Client: The target is large ribosomal subunit protein uL11, with this sequence: MPPKFDPTEIKVVYMRCTGGEVGATSALAPKIGPLGLSPKKVGDDIAKATGDWKGLRITVKLTIQNRQAAVEVVPSASALIIKALKEPPRDRKKVKNIKHSGSVTFDEIVTVARTMRARSIARELSGTIKEILGTAQSVGCTIDGRPPHDVIDDINSGKVECPSD

The starting minibinder is: DPIEEIIEFLDEFFEFLQEEEFRIMEILRKTRDDKYAYRIARRILRPLRRIEFYLERILYKLEDEQ

This is the structural model for those sequences.
């Protein structure tokens, strides 16, 4: 027999979704239906919680206890970099002049690295920064106009100093 | 569409890996006083997080190309 409902038990479910969109109920139902949650209600909560990430593929963490779900956005390196690039769908007429379409500053990379620090396997922030630069390479952006790989090489050689933890 | 099927598989696989990472982190919290168990669990986390990071990069590229 399955165990009876335990209101103190915590379950965690991770879902990838597009920010601001209601996820497919068919994807939610198998994961949360057995836990006594409405896939429709949870999907609406996800859409609301991810409004700041509209149009981006992101991960949400559902913390489920006592038949209630808390929705938390789990930032990803790619999503944070893209947000720093100020890519569509931002209305450029309402946003100040964007000087670095396709480019982020090193300071912005450091900020992303600090946000991602807890999820990094690196022993020092400089290692996390290099992980973020690797993601920037995949995104296809530049760092202060330079390829991310060149910035990584300069960190390794000591030409670029990284801040400490 | 075969590319869409691959993306769906990788999404599901990524979700699974993140859930297993959470479970391992809970083990680490509970076994902090057992140095051997802690060390073994931590050694599992390194490759797991590396795979997650790499999968995110792959998914970004595939989804961008669709």
């Amino acid at each position: 027999m399955p165990p009876k409902f335990d209101p103190t038990e915590i379950k965690v479910v991770y879902m990838r979704c597009t920010g601001g969109e209601v996820g497919a109920t068919s994807a939610l139902a198998p994961k949360i239906g057995p836990l006594g949650l409405s896939p429709k209600k949870v999907g609406d909560d996800i859409a609301k919680a991810t409004g700041d990430w509209k149009g981006l593929r992101i991960t949400v963490k559902l913390t489920i206890q006592n038949r209630q779900a808390a929705v938390e956005v789990v930032p990803s390196a790619s999503a944070l970099i893209i947000k720093a690039l100020k890519e569509p769908p931002r209305d450029r007429k309402k946003v100040k002049n964007i000087k670095h379409s396709g480019s982020v500053t090193f300071d912005e990379i450091v900020t992303v690295a600090r946000t991602m620090r807890a999820r990094s396997i690196a022993r020092e922030l400089s290692g996390t920064i290099k992980e973020i630069l690797g993601t920037a390479q995949s995104v296809g952006c530049t760092i202060d106009g330079r390829p991310p790989h060149d910035v990584i090489d300069d960190i390794n050689s000591g030409k670029v100093e990284c801040p400490s933890d | 569409d075969p590319i869409e099927e691959i993306i769906e598989f990788l999404d599901e696989f990524f979700e699974f890996l993140q859930e297993e990472e959470f479970r391992i982190m809970e083990i680490l919290r509970k076994t902090r006083d057992d140095k051997y168990a802690y060390r073994i669990a931590r050694r599992i986390l390194r490759p797991l997080r590396r795979i997650e990071f790499y999968l995110e990069r792959i998914l970004y590229k595939l989804e961008d190309e669709q």

Consultant: All structures here are modelled, and every binding outcome is a prediction drawn from them, not a measurement.

Client: What does R46F do in the binder's second helix?

Consultant: Predicted binding is unchanged. Arg46 sits near the target's like-charged Arg123, while Phe46 finds no stable partner. The binder shifts and loses links to target Arg16 and Arg57, perhaps cancelling any relief from repulsion. The starting design remains the parent sequence.

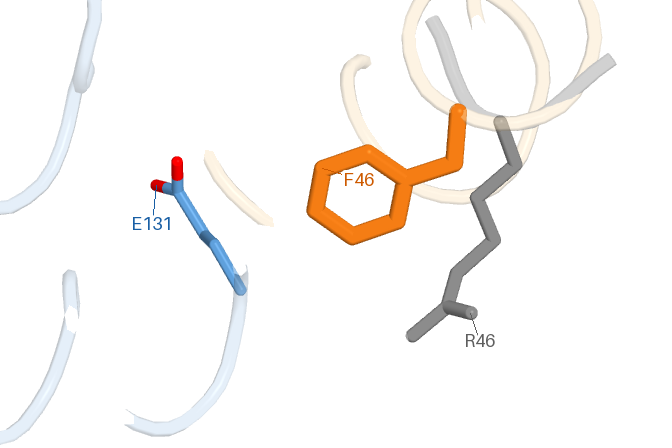
R46F near target Glu131, with the old binder laid onto the new pose; old side chains are gray, new ones orange and target residues blue. These views use one predicted model apiece and draw its polar contacts as dashes; only those that persist from model to model count as bonds in the text.

Client: What about R49F, Y60L and D64R together, in the same helix?

Consultant: They improve predicted binding. Phe49 lies against target Arg119, which Arg49 only grazed, plausibly a better match than two positive charges. Leu60 keeps Tyr60's contact with target Val139, trading Ile82 for Ser78 and Ser138. Where Asp64 had no lasting contact, Arg64 touches target Lys99 and hydrogen-bonds to Asn97 and the Ser138 backbone. No single substitution can take the credit, and all three enter the parent sequence.

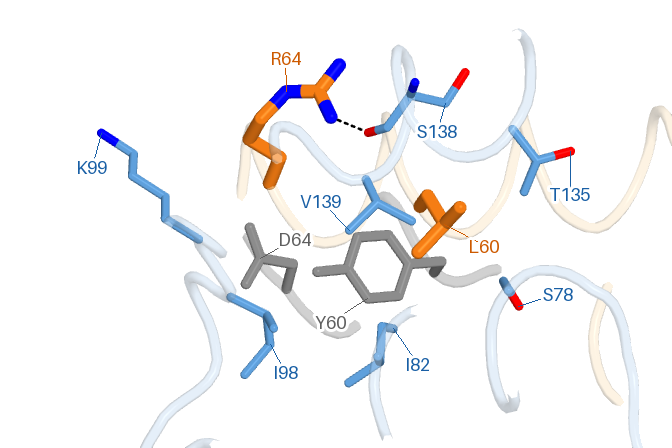
Y60L and D64R with target Ser78, Ile82, Lys99, Ser138 and Val139.

Client: How does E19S fare in the first helix?

Consultant: It reduces predicted binding and is dropped. Ser19 still touches target Tyr14 but cannot replace Glu19's salt bridge to target Lys31. Farther away, binder Glu63 and Arg64 lose contacts with the target loop at Asn97 and Ile98, so the cost may not be purely local.

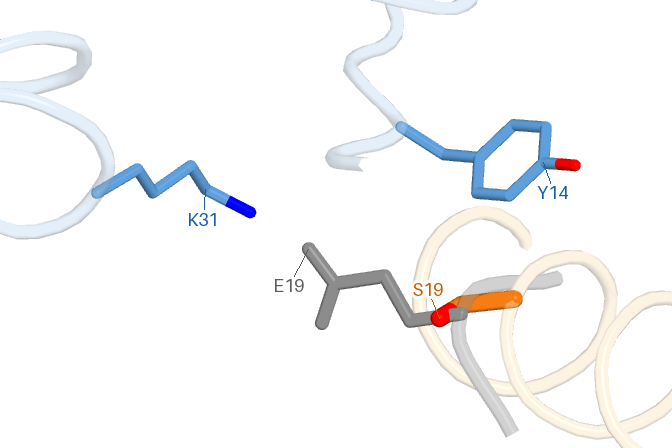
E19S beside target Tyr14 and Lys31.

Client: And E19D, E56D and R64T?

Consultant: Predicted binding holds level, so the parent sequence stays. Asp19 gives up the Lys31 salt bridge but hydrogen-bonds to the target's Tyr14 backbone. Asp56 keeps Glu56's bonds to target Ser76 and Ser78 and adds one to the Ala77 backbone. Thr64 exchanges arginine's contacts for one with target Ile98. Gains and losses may balance.

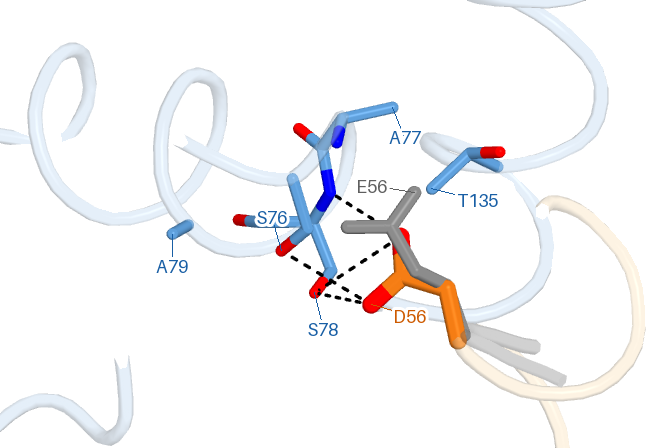
E56D with target Ser76, Ala77 and Ser78.

Client: What happens with E63Y, near the binder's C-terminus?

Consultant: Predicted binding is reduced, and Glu63 is kept. The glutamate pairs with target Arg92 and holds Ile98 through side-chain contact and a backbone hydrogen bond. Tyrosine, bulky and uncharged, rests against target Arg57 instead. Binder Arg64 also loses its bond to Asn97, suggesting a looser hold on that target loop.

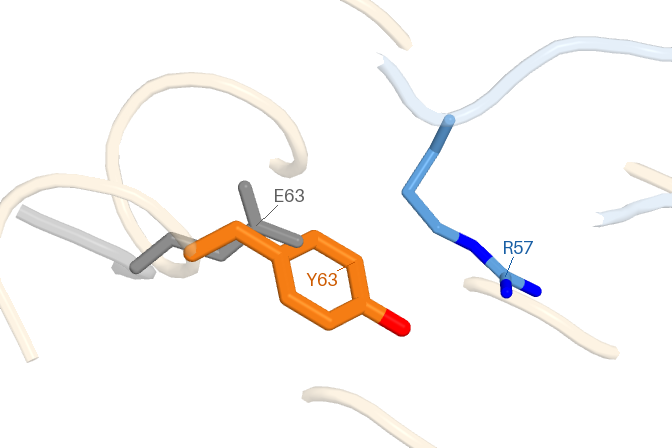
E63Y and target Arg57, with the old binder laid onto the new pose.

Client: Suppose the variant carries E19T, R57S and R64H.

Consultant: That lowers predicted binding, and none is retained. Thr19 loses the Lys31 salt bridge and only brushes target Tyr14. Ser57 bonds to target Ser138, whereas the binder's Arg57 reached the Glu131 backbone. His64 touches target Lys99 and Val139 but lacks both of Arg64's hydrogen bonds. Any of these could contribute.

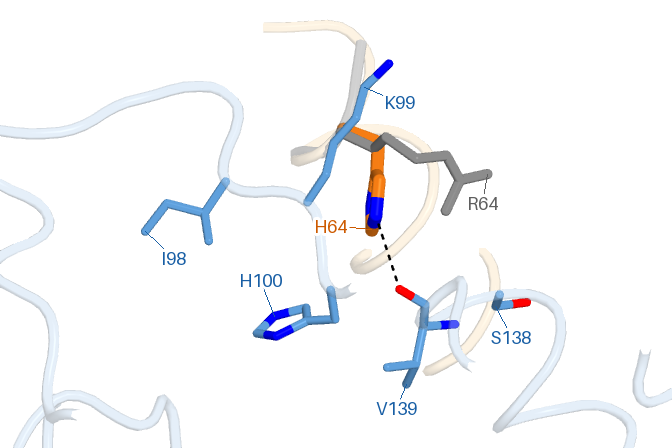
R64H among target Ile98, Lys99, Ser138 and Val139.

Client: What does Q18V do in the first helix?

Consultant: Predicted binding is improved, and Val18 joins the parent sequence. Gln18 hydrogen-bonds to target Thr59, while valine only skims Thr59 and Arg119. Binder Phe53 gains contact with target Met116, so a smaller residue may let the helices settle differently, but the local contacts do not explain the gain.

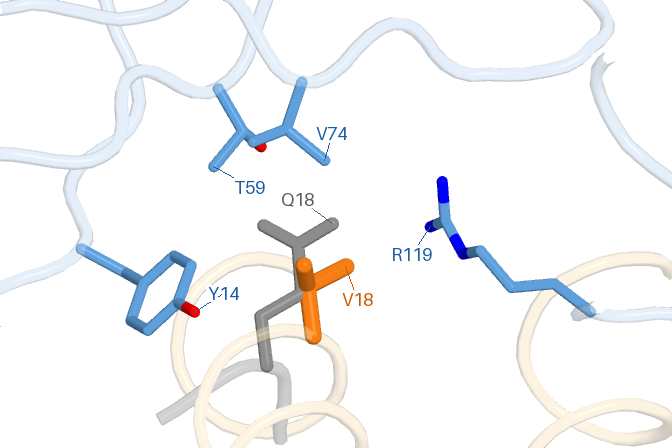
Q18V with target Tyr14, Thr59, Val74 and Arg119.

Client: How about E4D, E26A and R57K?

Consultant: Predicted binding falls sharply, and the variant is set aside. In the parent sequence, Glu4 pairs with target Lys96, Glu26 has no regular partner, and Arg57 meets target Glu131, Gly134 and Ser138. Shorter reach at 4 or altered hydrogen bonding at 57 could matter, but the variant cannot be placed reliably enough to tell.

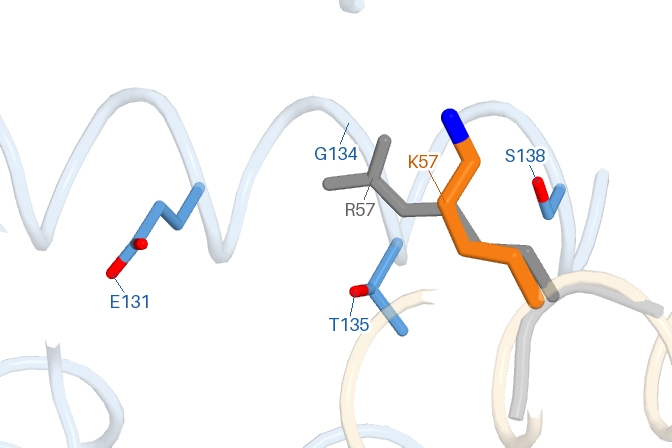
R57K near target Glu131, Gly134 and Ser138, with the variant laid onto the earlier design's pose.

Client: And E56Y alone, in the second helix?

Consultant: It greatly reduces predicted binding, so Glu56 stays. Its carboxylate accepts hydrogen bonds from target Ser76 and Ser78. No dependable arrangement emerges with tyrosine, whose ring is probably too large for this polar spot and cannot reproduce those bonds. Aspartate, in the earlier variant, preserved them.

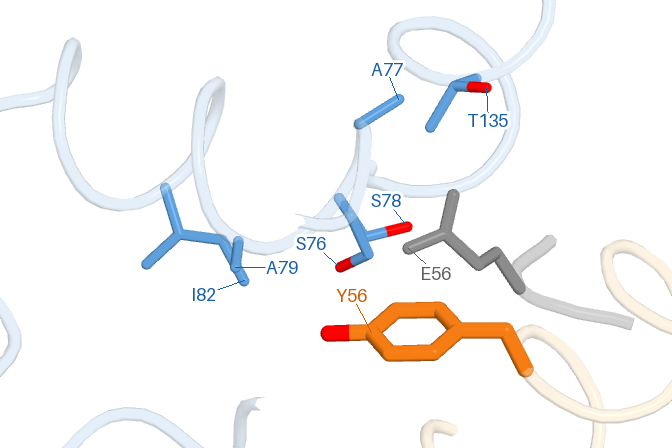
E56Y with target Ser76, Ala77, Ser78 and Ile82.

Client: What comes of R64L?

Consultant: A large reduction in predicted binding, so Arg64 is kept. Leucine touches target Ile98 but loses Asn97, Lys99 and Ser138, and binder Glu4 and Phe53 lose contacts too. Arginine seems to tie the target's loop to its helix at Ser138. Threonine lost those links without a net penalty, though its companion substitutions may have compensated.

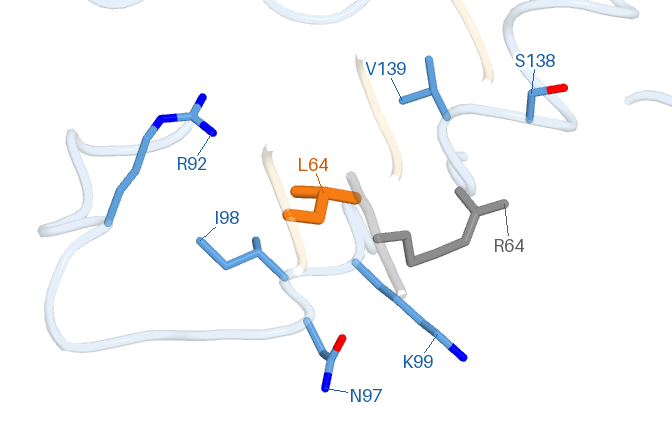
R64L with target Asn97, Ile98, Lys99 and Ser138.

Client: What if E15D, R50N and E52L are combined?

Consultant: Predicted binding is much reduced, with no trustworthy placement, and the parent sequence stands. Glu15 normally bonds to the target's Arg16 backbone and pairs with Lys31, Arg50 touches target Ile121, and Glu52 pairs with target Arg119. Aspartate may fall short and leucine cannot form a salt bridge, but their effects are inseparable here.

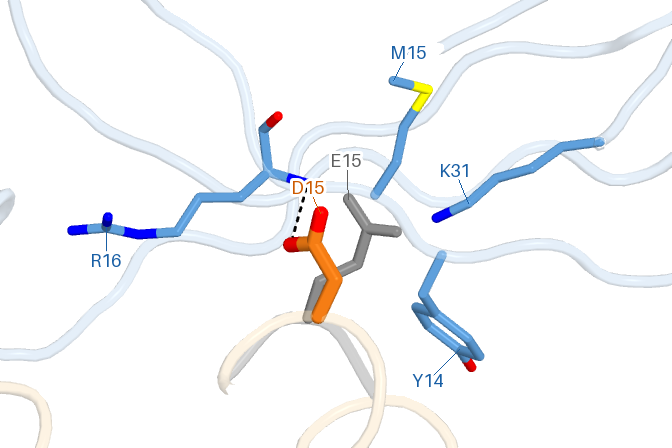
E15D with target Tyr14, Met15, Arg16 and Lys31.

Client: And E4D, E15L and E21P, all in the first helix?

Consultant: Predicted binding drops steeply, and these are discarded. The three glutamates pair with target Lys96, Lys31 and Arg119, respectively. Leucine and proline remove two of the charges, and proline tends to disrupt a helix. These are only likely causes, since the variant's position on the target is uncertain.

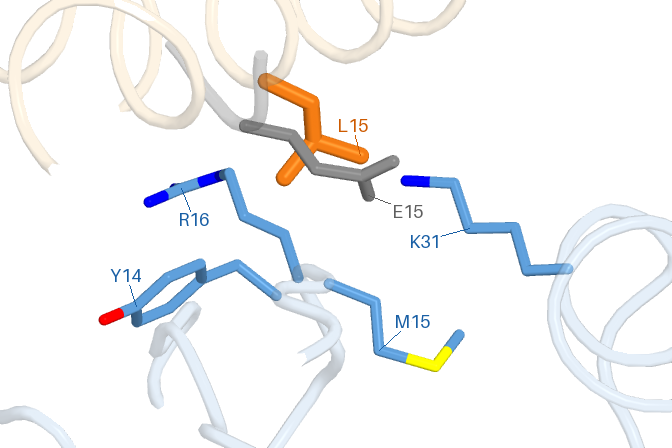
E15L with target Tyr14, Met15, Arg16 and Lys31.

Client: How do P2R, F14M and F53L fare?

Consultant: This variant improves predicted binding and becomes the parent sequence. Position 2 has no persistent contact either way, and Met14 lies against target Arg16 as Phe14 did. Leu53 keeps only target Glu131 from Phe53's broader patch. Meanwhile, binder Met25, Glu56 and Arg57 gain contacts with target Arg119, Ala77 and Thr135, respectively. Less bulk may allow a closer fit, though no substitution is isolated.

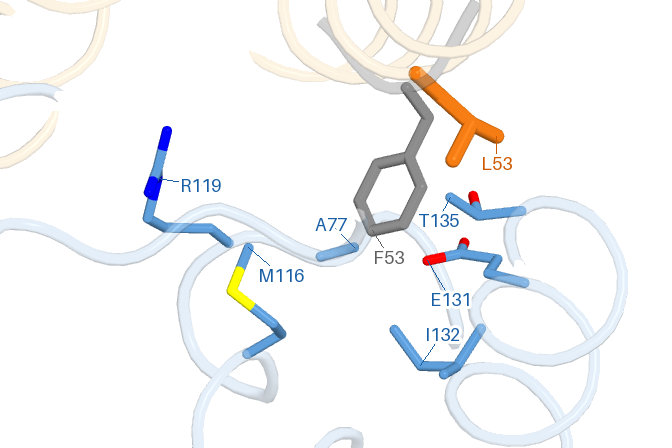
F53L with target Ala77, Met116, Glu131 and Ile132.

Client: What about E5R, E19S and R57K?

Consultant: Predicted binding is strongly reduced, so none carries forward. Position 5 stays out of contact, and Ser19 makes only slight contact with target Tyr14. Lys57 touches target Ser138 but loses arginine's hydrogen bonds to Glu131 and Thr135. Binder Glu63 and Arg64 also lose backbone bonds to the target loop. Both Lys57 variants fare badly, but each includes other changes.

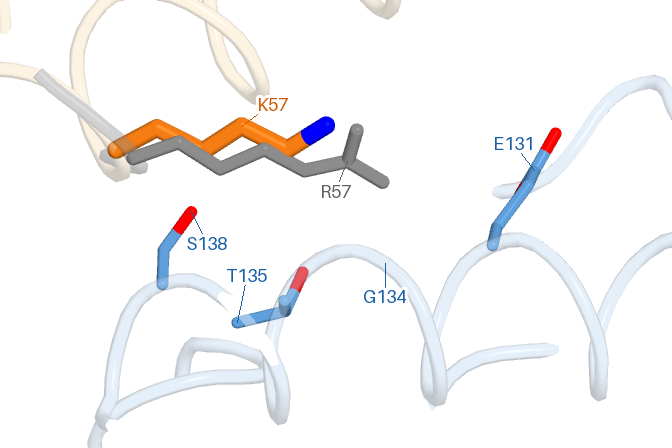
R57K with target Glu131, Gly134, Thr135 and Ser138.

Client: What does E19S do by itself in this parent sequence?

Consultant: Here predicted binding is unchanged, and Glu19 stays. Both residues touch target Tyr14. Glu19 no longer pairs with target Lys31 in this background, which may explain why serine costs less than before. It also suggests that E19S alone did not cause the preceding drop.

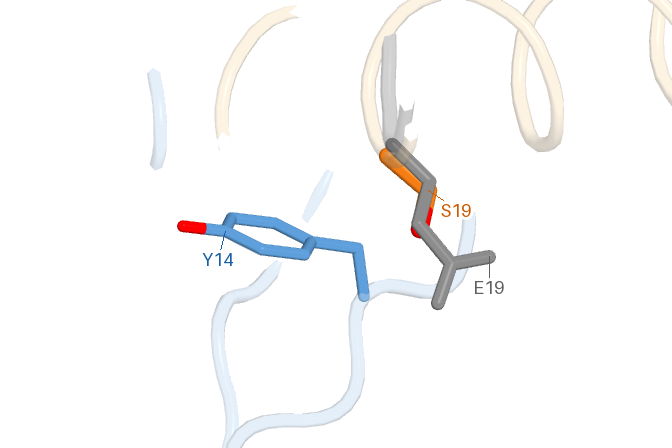
E19S beside target Tyr14.

Client: And R42K, in the second helix?

Consultant: It makes no real difference to predicted binding and is not adopted. Neither residue holds a steady contact with the target, and the charge is conserved. Binder Arg57 loses some contact with target Thr135, apparently at little cost.

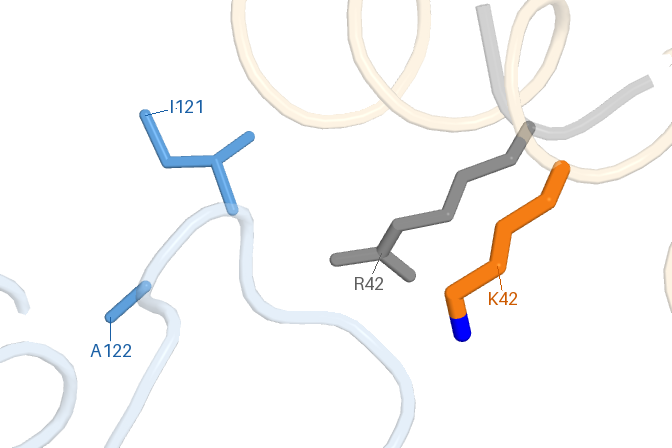
R42K near target Ile121 and Ala122.

Client: What is the result of E19Q, F22L and L53Y?

Consultant: A substantial loss of predicted binding leaves the parent sequence in place. Gln19 retains target Tyr14, and Leu22 retains Phe22's target partners, Tyr14, Val74 and Arg119. Tyr53, however, meets target Ser138 and Val139 where Leu53 met Glu131. The binder shifts, and its Phe49 loses target Ser120 and Ile121. Tyrosine is a suspect, although the similarly large phenylalanine was accommodated there.

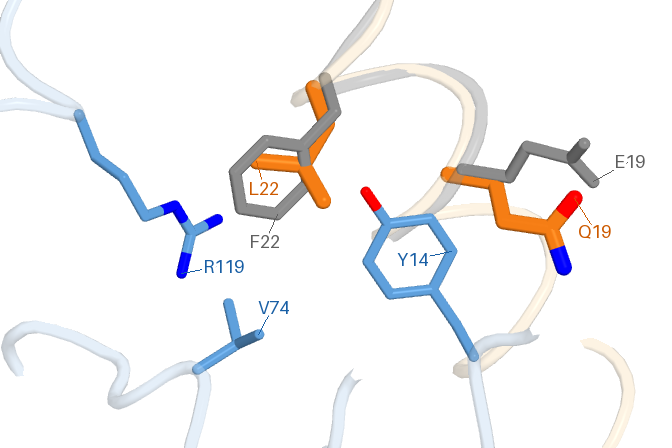
F22L and E19Q with target Tyr14, Val74 and Arg119, the old binder laid onto the new pose.

Client: How about F13E, M14I and R57A?

Consultant: Predicted binding is improved, and all three are kept. Position 13 remains off the interface, and Ile14 takes over Met14's contact with target Arg16. Ala57 gives up arginine's hydrogen bonds and just grazes target Ser138, while binder Ala41 and Arg42 gain contact with target Ile121. The binder may reseat toward that loop. Arginine at 57 is evidently dispensable here, but alanine cannot be credited alone.

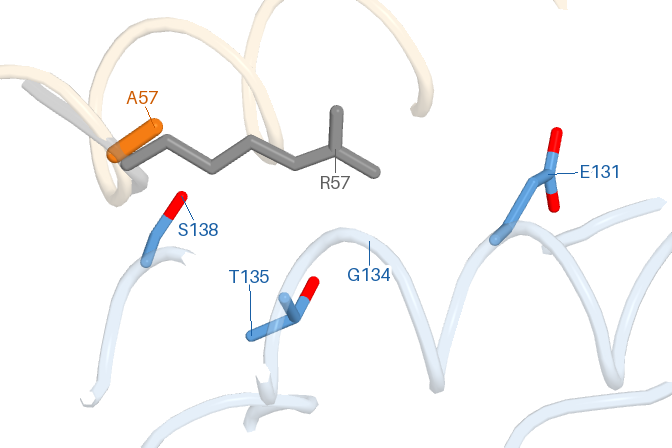
R57A with target Glu131, Gly134, Thr135 and Ser138.

Client: Which design is best overall?

Consultant: That variant, with a confidently modelled interface and predicted binding far better than the start. It carries P2R, F13E, F14I, Q18V, R49F, F53L, R57A, Y60L and D64R.

Its sequence is: DRIEEIIEFLDEEIEFLVEEEFRIMEILRKTRDDKYAYRIARRILRPLFRIELYLEAILLKLEREQ

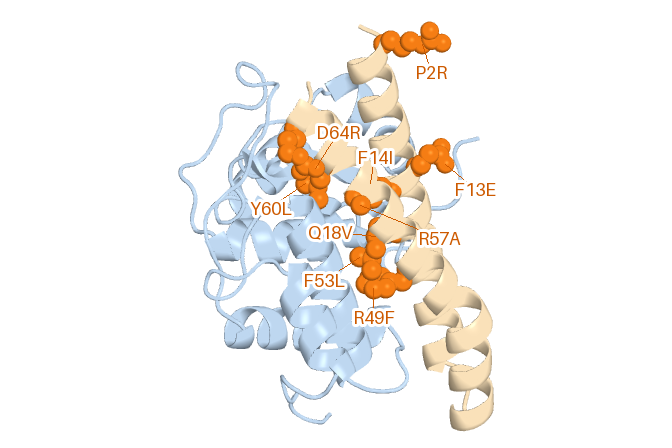
The final complex, with the target pale blue, the binder pale orange and side chains that differ from the start as orange spheres.

Client: What does this target want from a binder?

Consultant: The predictions favor acidic side chains facing its basic ones. Binder Asp11 pairs with target Arg16 and Arg57, Glu15 with Lys31, Glu21 and Glu52 with Arg119, and Glu4 with Lys96. The clearest single-substitution evidence supports Glu56 at the target's two serines, and Glu63 and Arg64 at its loop from Arg92 to Lys99.

They also favor hydrophobic contacts: binder Ile14 against target Arg16, Phe22 against Tyr14 and Val74, Phe49 against Met116 and Arg119, and Leu60 against Val139. Binder Tyr38, Ala41, Arg42 and Leu45 gather around target Ile121, while Arg46 and Arg50 pair with target Glu131. Valine is preferred to glutamine at 18, and leucine at 53 and alanine at 57 fit, though those two appear only in combinations.

The predictions argue against tyrosine at 56 or 63 and leucine at 64. With less certainty, they disfavor replacing Glu15, lysine at 57, tyrosine at 53 and proline within the first helix.